The target was riboflavin kinase from Candidatus Roizmanbacteria, possibly a single domain of it, an enzyme that phosphorylates riboflavin to make FMN. The site was a largely hydrophobic surface of strands and loops bordered by helices, and the binder was a 118-residue nanobody.

Target sequence: MRNNFKYRGKVLTGEKAGRTIGFPTVNLSPHLVPKTLTQGVYAARVEYKNKKYMGALYYGPRLVKNEKKAVLEIYIIDFNQEIYGEWISFDIVRFIRGIKNFDSMDLLKKQITIDIADIKKIST

Starting nanobody: QVQLQESGGGLVQPGGSLRLSCIASGRLSNIALVGWFRQVPGKERTFVSGIVLLSGATYYVNSVKGRFTISRDRAKNTVYLQMNSLKPEDTAVYYCAAWDVSLDGFYWGQGTQVTVSS

Here is the predicted structure of the unmutated complex.
Amino acid sequence: MRNNFKYRGKVLTGEKAGRTIGFPTVNLSPHLVPKTLTQGVYAARVEYKNKKYMGALYYGPRLVKNEKKAVLEIYIIDFNQEIYGEWISFDIVRFIRGIKNFDSMDLLKKQITIDIADIKKIST
Amino acid sequence: QVQLQESGGGLVQPGGSLRLSCIASGRLSNIALVGWFRQVPGKERTFVSGIVLLSGATYYVNSVKGRFTISRDRAKNTVYLQMNSLKPEDTAVYYCAAWDVSLDGFYWGQGTQVTVSS
């Protein structure tokens, strides 16, 4: 596949930058993707400083704040770097699932495990 | 390794409030869920609240819904539990927990005591 990634965006911070290595999610402007994109979880390819990663991309509302405005976040698999304020490139590869509510933490953990496994299979 | 440091516990009267903090550090690359569990002496740890890192989705055991709020500060790698309208039955040691999806296992903090007494 070519080096052209369809999307490029600056990694946003929620507030001020921390001193420690952050969790493996990055926040991006939702305006980077078409507003007609179906909300849900996608497999994504991410490039940062000539290294490529797979990720779980979330496009949808902020469930914590019960807001209707969409957010765009990527959980970058096997990624452990603080890159707020830096640029990344990404492609949306495949729709994985819609936004779900879960009745238990065990069901949620199982779903996340399945999502990550499915995404990793794509990068073979 | 992942290290979790809790703070914010203490003694409070019924109806009172406390805010627990959990600062995460170390190798967080496989952490997908962070939350709080609590333990009463002689009983197993039980789930209280959790937050999914990718979507910000929050989960609560029924007994704390509407009283407790989990939140996070990405810049500080910190997860909070705001506990309002505390009851004596909320008395427990509260543990921060981080779920590593690749190991299918939790990392745990050392716990912080919350005591609600009239």

Residues are numbered sequentially along each chain, not by an antibody scheme. At the start, the nanobody's CDR1 lay against target Phe23 and Tyr75, CDR2 reached the strands around target Tyr58 and Glu73, and CDR3 met the helix running from target Met105 to Thr113. All structures were predicted and all binding outcomes computed from their interfaces, with nothing measured. Each mutant was compared with its parent, the best design up to that point.

## Mutant 1: positions 32 and 57

Ala32→Met in CDR1 and Ala57→Gly in CDR2 left predicted binding essentially unchanged. The longer methionine kept alanine's contact with target Tyr75 and reached Ile112, while Gly57 only grazed target Leu63 and Val64, where alanine had rested on Leu63. Binder Leu54 and Val101 gave up some packing, so gains and losses may have cancelled. The parent was retained.

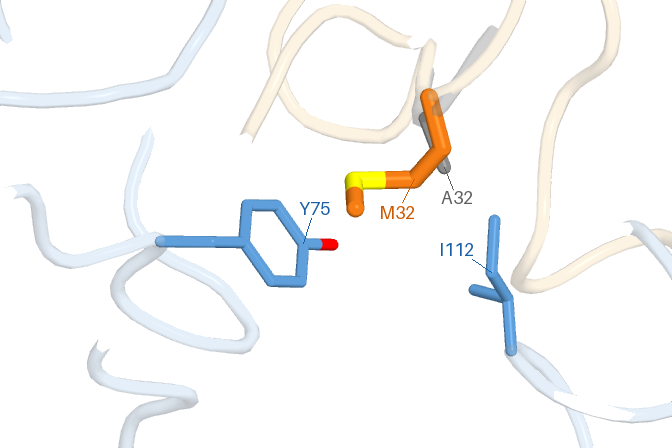
Ala32→Met beside target Tyr75 and Ile112, with the old side chain gray, the new one orange and target residues blue. Each close-up shows one of several predicted models, with close polar atoms joined by dashes; some don't hold up in repeat predictions, and the text doesn't count them.

## Mutant 2: positions 53 and 106

With Leu53→Phe in CDR2 and Phe106→Leu in CDR3, computed binding went down sharply. Leu53 had packed against target Phe23, and Phe106 against target Met105. The mutant could not be placed reliably, so crowding at one position and a lost ring at the other remained guesses. Neither mutation was kept.

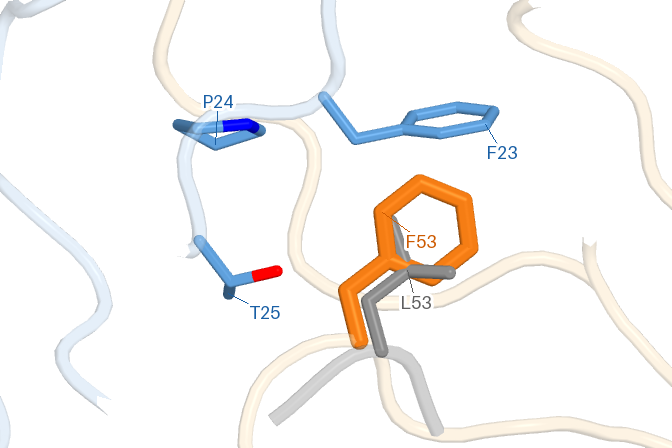
Leu53→Phe near target Phe23, Pro24 and Thr25.

## Mutant 3: positions 32, 104 and 106

Ala32→Leu, with Asp104→Arg and Phe106→Ile in CDR3, was predicted to destabilize the complex severely, and no dependable binding mode emerged. Asp104 had sat at the fringe of target Lys109, where arginine could bring repulsion. Position 106 again lost its ring, and branched leucine may have fitted against target Tyr75 less easily than flexible methionine. The parent stood.

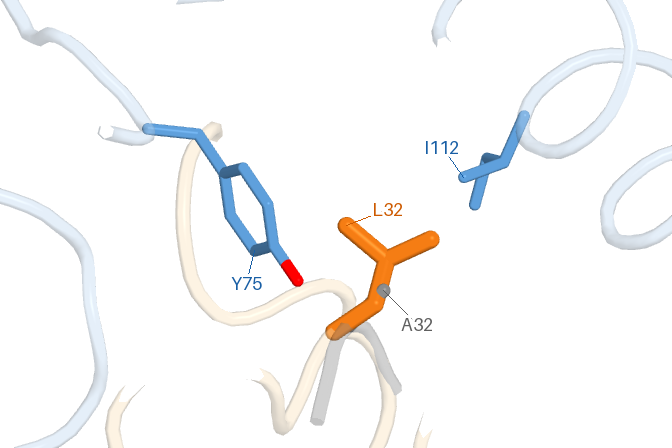
Ala32→Leu, laid onto the parent's pose, with target Tyr75 and Ile112.

## Mutant 4: positions 26 and 56

Gly26→Tyr in CDR1 and Gly56→Pro in CDR2 performed on a par with the parent in silico. Gly26 had skimmed target Ile21, and tyrosine found no lasting partner. Proline, lacking an amide hydrogen, gave up glycine's backbone hydrogen bond with target Val64 but packed on target Tyr58. Binder Ser29 lost its hydrogen bond to target Tyr75 while binder Arg27 gained one to the backbone of target Asn80. These looked like even trades, and neither mutation was adopted.

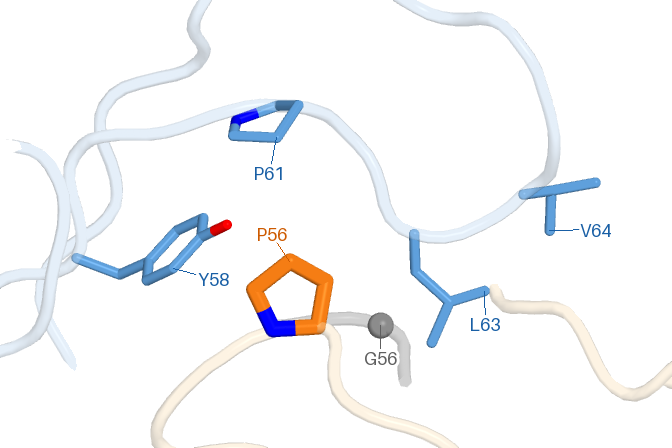
Gly56→Pro among target Tyr58, Pro61, Leu63 and Val64.

## Mutant 5: positions 29, 31 and 32

Predicted binding was weaker with Ser29→Gly, Ile31→Val and Ala32→Trp, all in CDR1. Tryptophan reached target Ala56, Ile112 and Ile116 and both packed on and hydrogen-bonded to Tyr75. However, Gly29 lost serine's backbone hydrogen bond to target Tyr75, and the shorter Val31 no longer packed on target Phe23. The large ring apparently could not make up for loosening the rest of the loop, and the mutant was dropped.

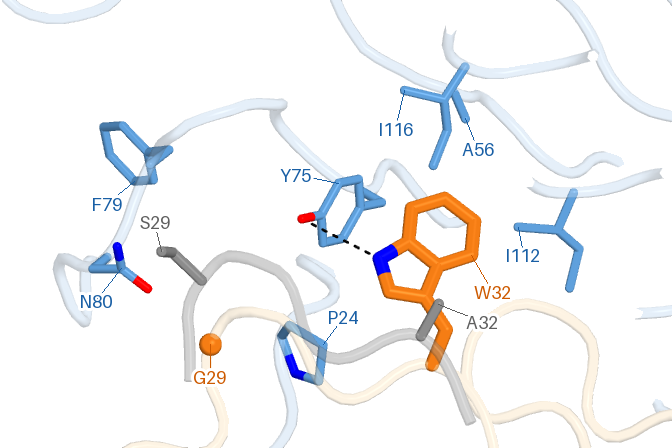
Ser29→Gly and Ala32→Trp with target Pro24, Tyr75, Asn80, Ile112 and Ile116.

## Mutant 6: positions 31 and 32

The pair Ile31→Gln and Ala32→Gly underperformed badly in silico and was set aside. Its placement was uncertain, but the chemistry suggested a cause: a polar amide replaced the hydrocarbon against target Phe23, and the methyl group against target Tyr75 disappeared.

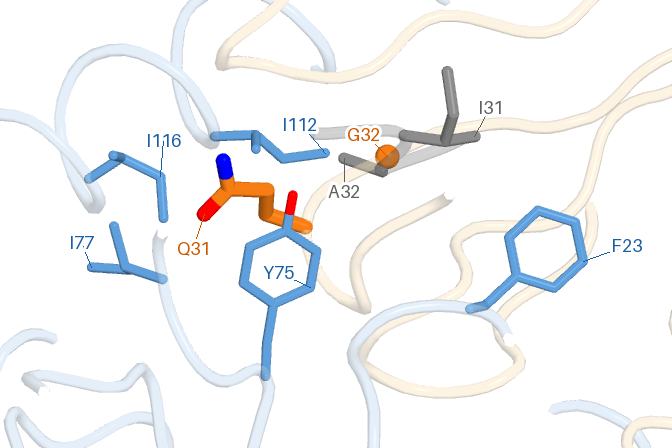
Ile31→Gln and Ala32→Gly, laid onto the parent's pose, near target Phe23 and Tyr75.

## Mutant 7: positions 26 and 56

Gly26→Pro with Gly56→Ile made predicted binding much weaker, leaving no credible docked structure. Neither glycine had seemed indispensable, since mutant 4 replaced both. Perhaps proline distorted the start of CDR1, or β-branched isoleucine did not suit the CDR2 turn beside target Val64. Both glycines stayed.

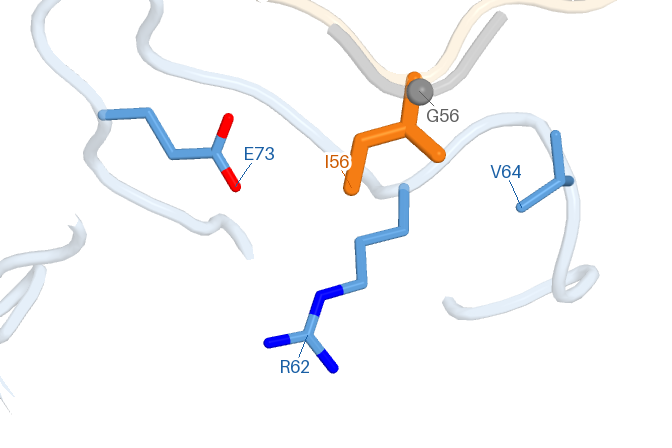
Gly56→Ile near target Arg62, Val64 and Glu73.

## Mutant 8: positions 27, 34 and 59

Computed binding went down with Arg27→Met and Val34→Lys in CDR1 and Tyr59→Phe in CDR2. Position 27 remained peripheral, drifting from target Asn80 toward Thr20 and Ile21. Phe59 kept target Leu108 but lost Phe102. Lys34 did not replace valine's packing on target Phe23, and binder Ala24 and Ile31 also left that ring. This thinning around Phe23 probably outweighed a new salt bridge from binder Arg74 to target Glu15 and extra packing on target Ile112. The parent was unchanged.

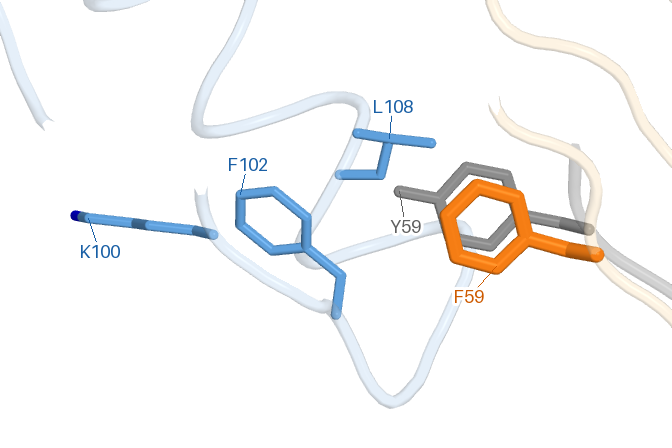
Tyr59→Phe with target Lys100, Phe102 and Leu108.

## Mutant 9: positions 26 and 54

Gly26→Ala together with Leu54→Arg in CDR2 was predicted to destabilize the complex greatly and was discarded. Leu54 had nestled among target Ala56, Tyr58, Glu73, Ile74 and Tyr75. Without a trustworthy model the cause was open, but a long, charged side chain in that mostly nonpolar pocket seemed the likelier problem, even with Glu73 nearby.

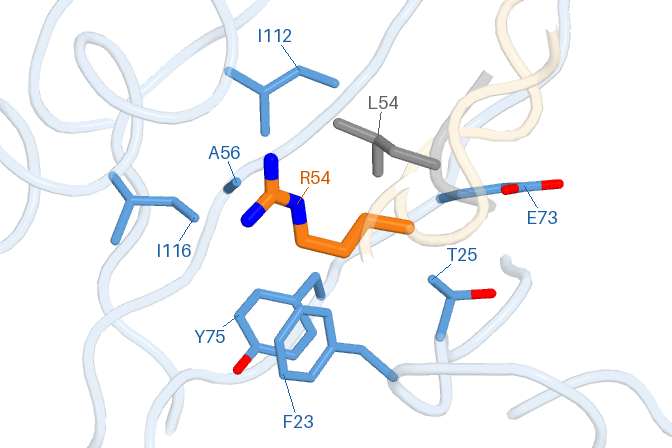
Leu54→Arg near target Ala56, Glu73 and Tyr75.

## Mutant 10: positions 31, 32 and 57

For Ile31→Pro, Ala32→Thr and Ala57→Tyr, computed binding fell steeply and the binding mode was unresolved. Proline could have bent CDR1 away from target Phe23, threonine added a polar branch beside target Tyr75, and tyrosine needed far more room by target Leu63. Their effects could not be separated, and none was carried forward.

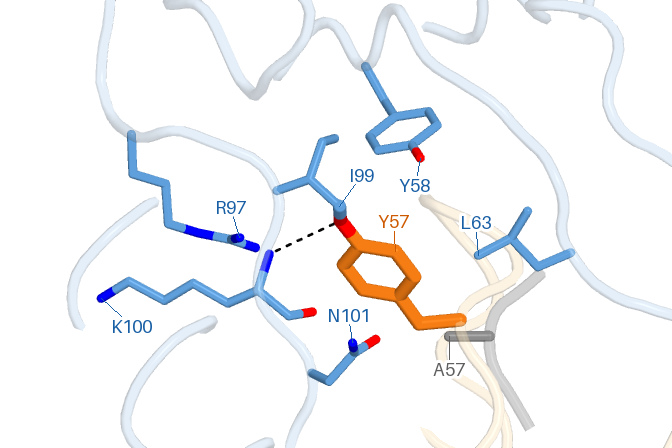
Ala57→Tyr near target Tyr58, Leu63 and Ile99.

## Mutant 11: positions 29 and 104

Ser29→Val and Asp104→Gln underperformed the parent by a wide margin in silico, with no convincing placement. Ser29 had lain against target Asn80 with its backbone bonded to Tyr75, a spot that may have been too tight for valine. Glutamine also removed a negative charge near target Lys109, though that contact had been marginal. The parent remained.

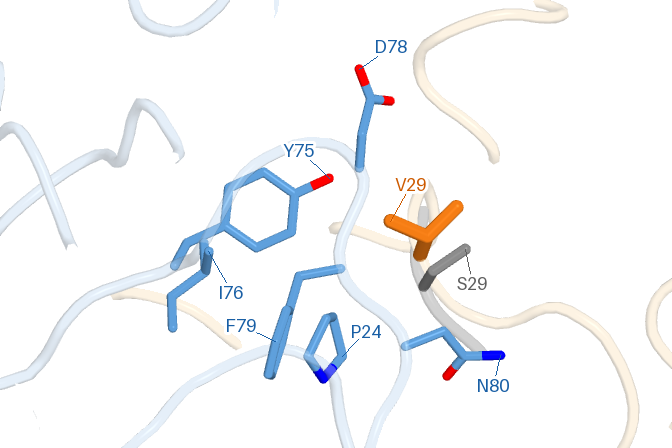
Ser29→Val with target Pro24, Tyr75, Asp78 and Asn80.

## Mutant 12: positions 54, 56 and 59

Three CDR2 mutations, Leu54→Ala, Gly56→Asp and Tyr59→Leu, gave far weaker predicted binding and were rejected. The structure was too uncertain to interpret. Plausibly, alanine left the strand pocket underfilled, aspartate put a charge beside target Val64, and leucine could not span target Phe102 and Leu108 as tyrosine had.

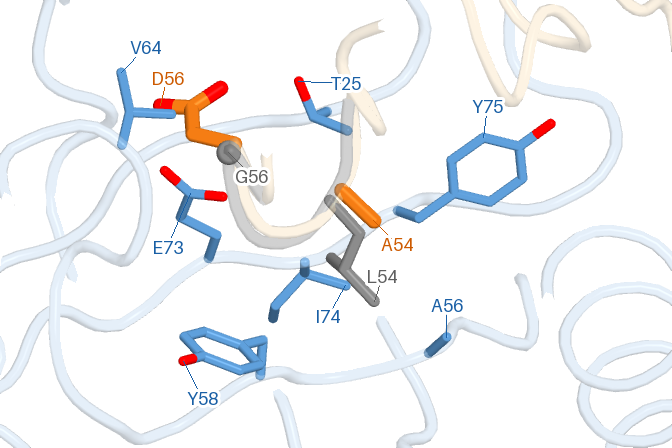
Leu54→Ala and Gly56→Asp, laid onto the parent's pose, with target Tyr58, Val64, Glu73 and Tyr75.

## Mutant 13: positions 29, 55 and 103

Ser29→Ala in CDR1, Ser55→Gly in CDR2 and Leu103→Thr in CDR3 were predicted to stabilize the complex. Ala29 preserved the backbone hydrogen bond to target Tyr75 and packed on Asp78 instead of Asn80. Gly55 exchanged serine's packing on target Tyr58 for a backbone hydrogen bond to Glu73, perhaps because the turn could settle closer without a side chain. Position 103 had no consistent target contact before or after, and binder Leu28 slipped off target Gly22. No single mutation could be credited, and all three went into the new parent.

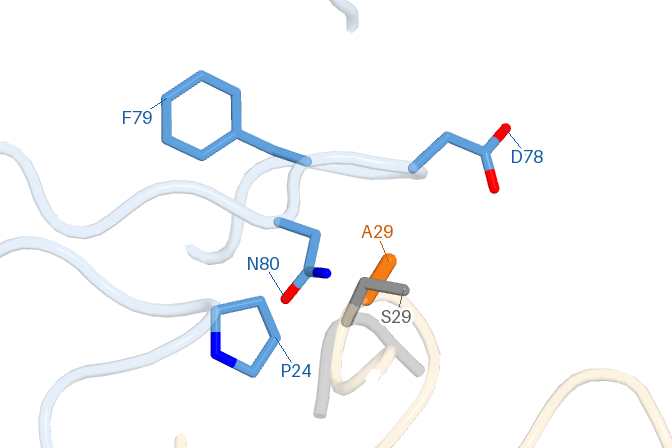
Ser29→Ala beside target Pro24, Asp78, Phe79 and Asn80.

## Mutant 14: positions 57 and 106

Computed binding went up with Ala57→Gly and Phe106→Tyr. In this parent, Phe106 only brushed target Met105 and Lys109, whereas tyrosine, the same ring with a hydroxyl, hydrogen-bonded to Lys109. Position 57 stayed marginal, shifting from target Val64 to Leu63. Binder Leu28 regained target Gly22, while binder Leu33 lost packing on target Lys109 and binder Arg74 lost its hydrogen bond to target Thr25. The tyrosine's bond was the most evident explanation, though it was never tested alone. This mutant became the parent.

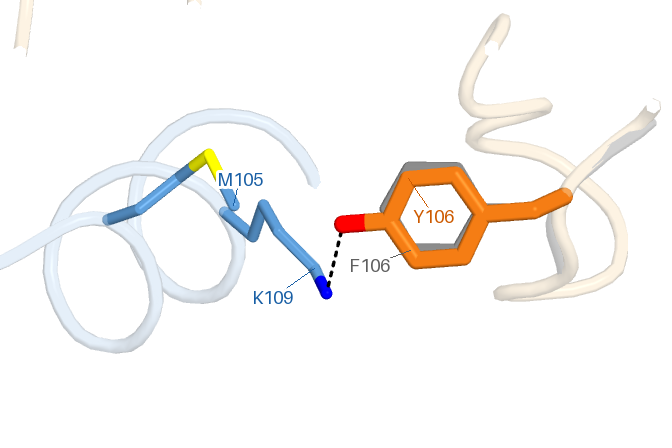
Phe106→Tyr with target Met105 and Lys109.

## Mutant 15: positions 26, 31 and 54

Gly26→Tyr, Ile31→Arg and Leu54→Pro greatly weakened predicted binding, and no reliable complex was obtained. Tyr26 had been tolerated in mutant 4, so suspicion fell on the other two. Ile31 had packed on target Phe23 and bonded through its backbone to Tyr75, and Leu54 had filled the strand pocket. A charge at the first and a short, rigid ring at the second seemed poor substitutes. The parent was kept.

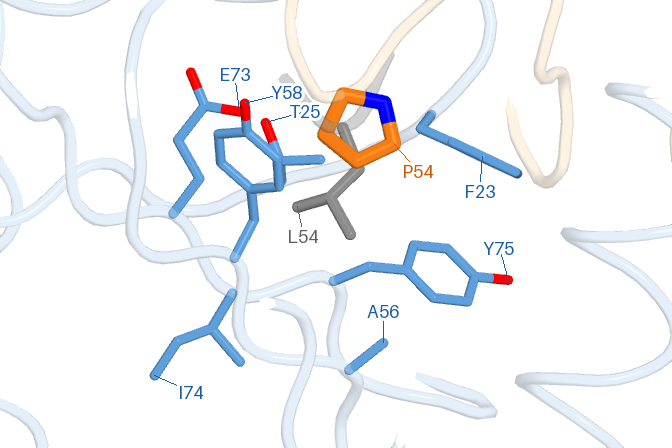
Leu54→Pro among target Ala56, Tyr58, Glu73, Ile74 and Tyr75.

## The final design and what the target favored

The best design was mutant 14, carrying Ser29→Ala, Ser55→Gly, Ala57→Gly, Leu103→Thr and Phe106→Tyr. Its predicted binding was much stronger than that of the start, although the modelled interface was only moderately confident.

Final nanobody: QVQLQESGGGLVQPGGSLRLSCIASGRLANIALVGWFRQVPGKERTFVSGIVLLGGGTYYVNSVKGRFTISRDRAKNTVYLQMNSLKPEDTAVYYCAAWDVSTDGYYWGQGTQVTVSS

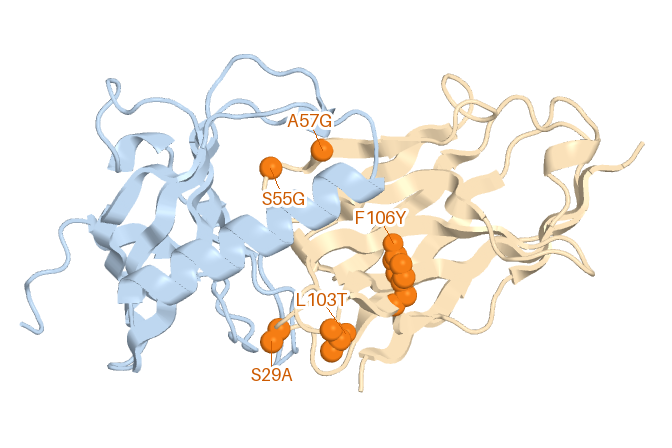
The final complex, with the target pale blue, the binder pale orange and side chains that differ from the start as orange spheres.

The predictions favored a hydrophobic cluster around target Phe23, supplied by binder Ala24, Leu28, Ile31, Val34 and Leu53, and a leucine at binder position 54 in the pocket by target Tyr58 and Tyr75. Along the target helix, they favored nonpolar and aromatic packing from binder Leu33, Phe47, Val52, Tyr59, Trp99 and Val101, with Tyr106 hydrogen-bonding to target Lys109. Small residues suited the close approaches: binder Ala29 bonded through its backbone to target Tyr75, and binder Gly55 to target Leu63 and Glu73. Framework Arg74 added a salt bridge to that same glutamate.

Because mutations always came in groups, the cautions are inferences. The predictions argued against replacing binder Ile31 or Leu54, putting charge into the cluster around target Phe23, or trading the ring at binder position 106 for an aliphatic side chain. Extra bulk at binder position 32 brought added contacts in some mutants, but never stronger predicted binding.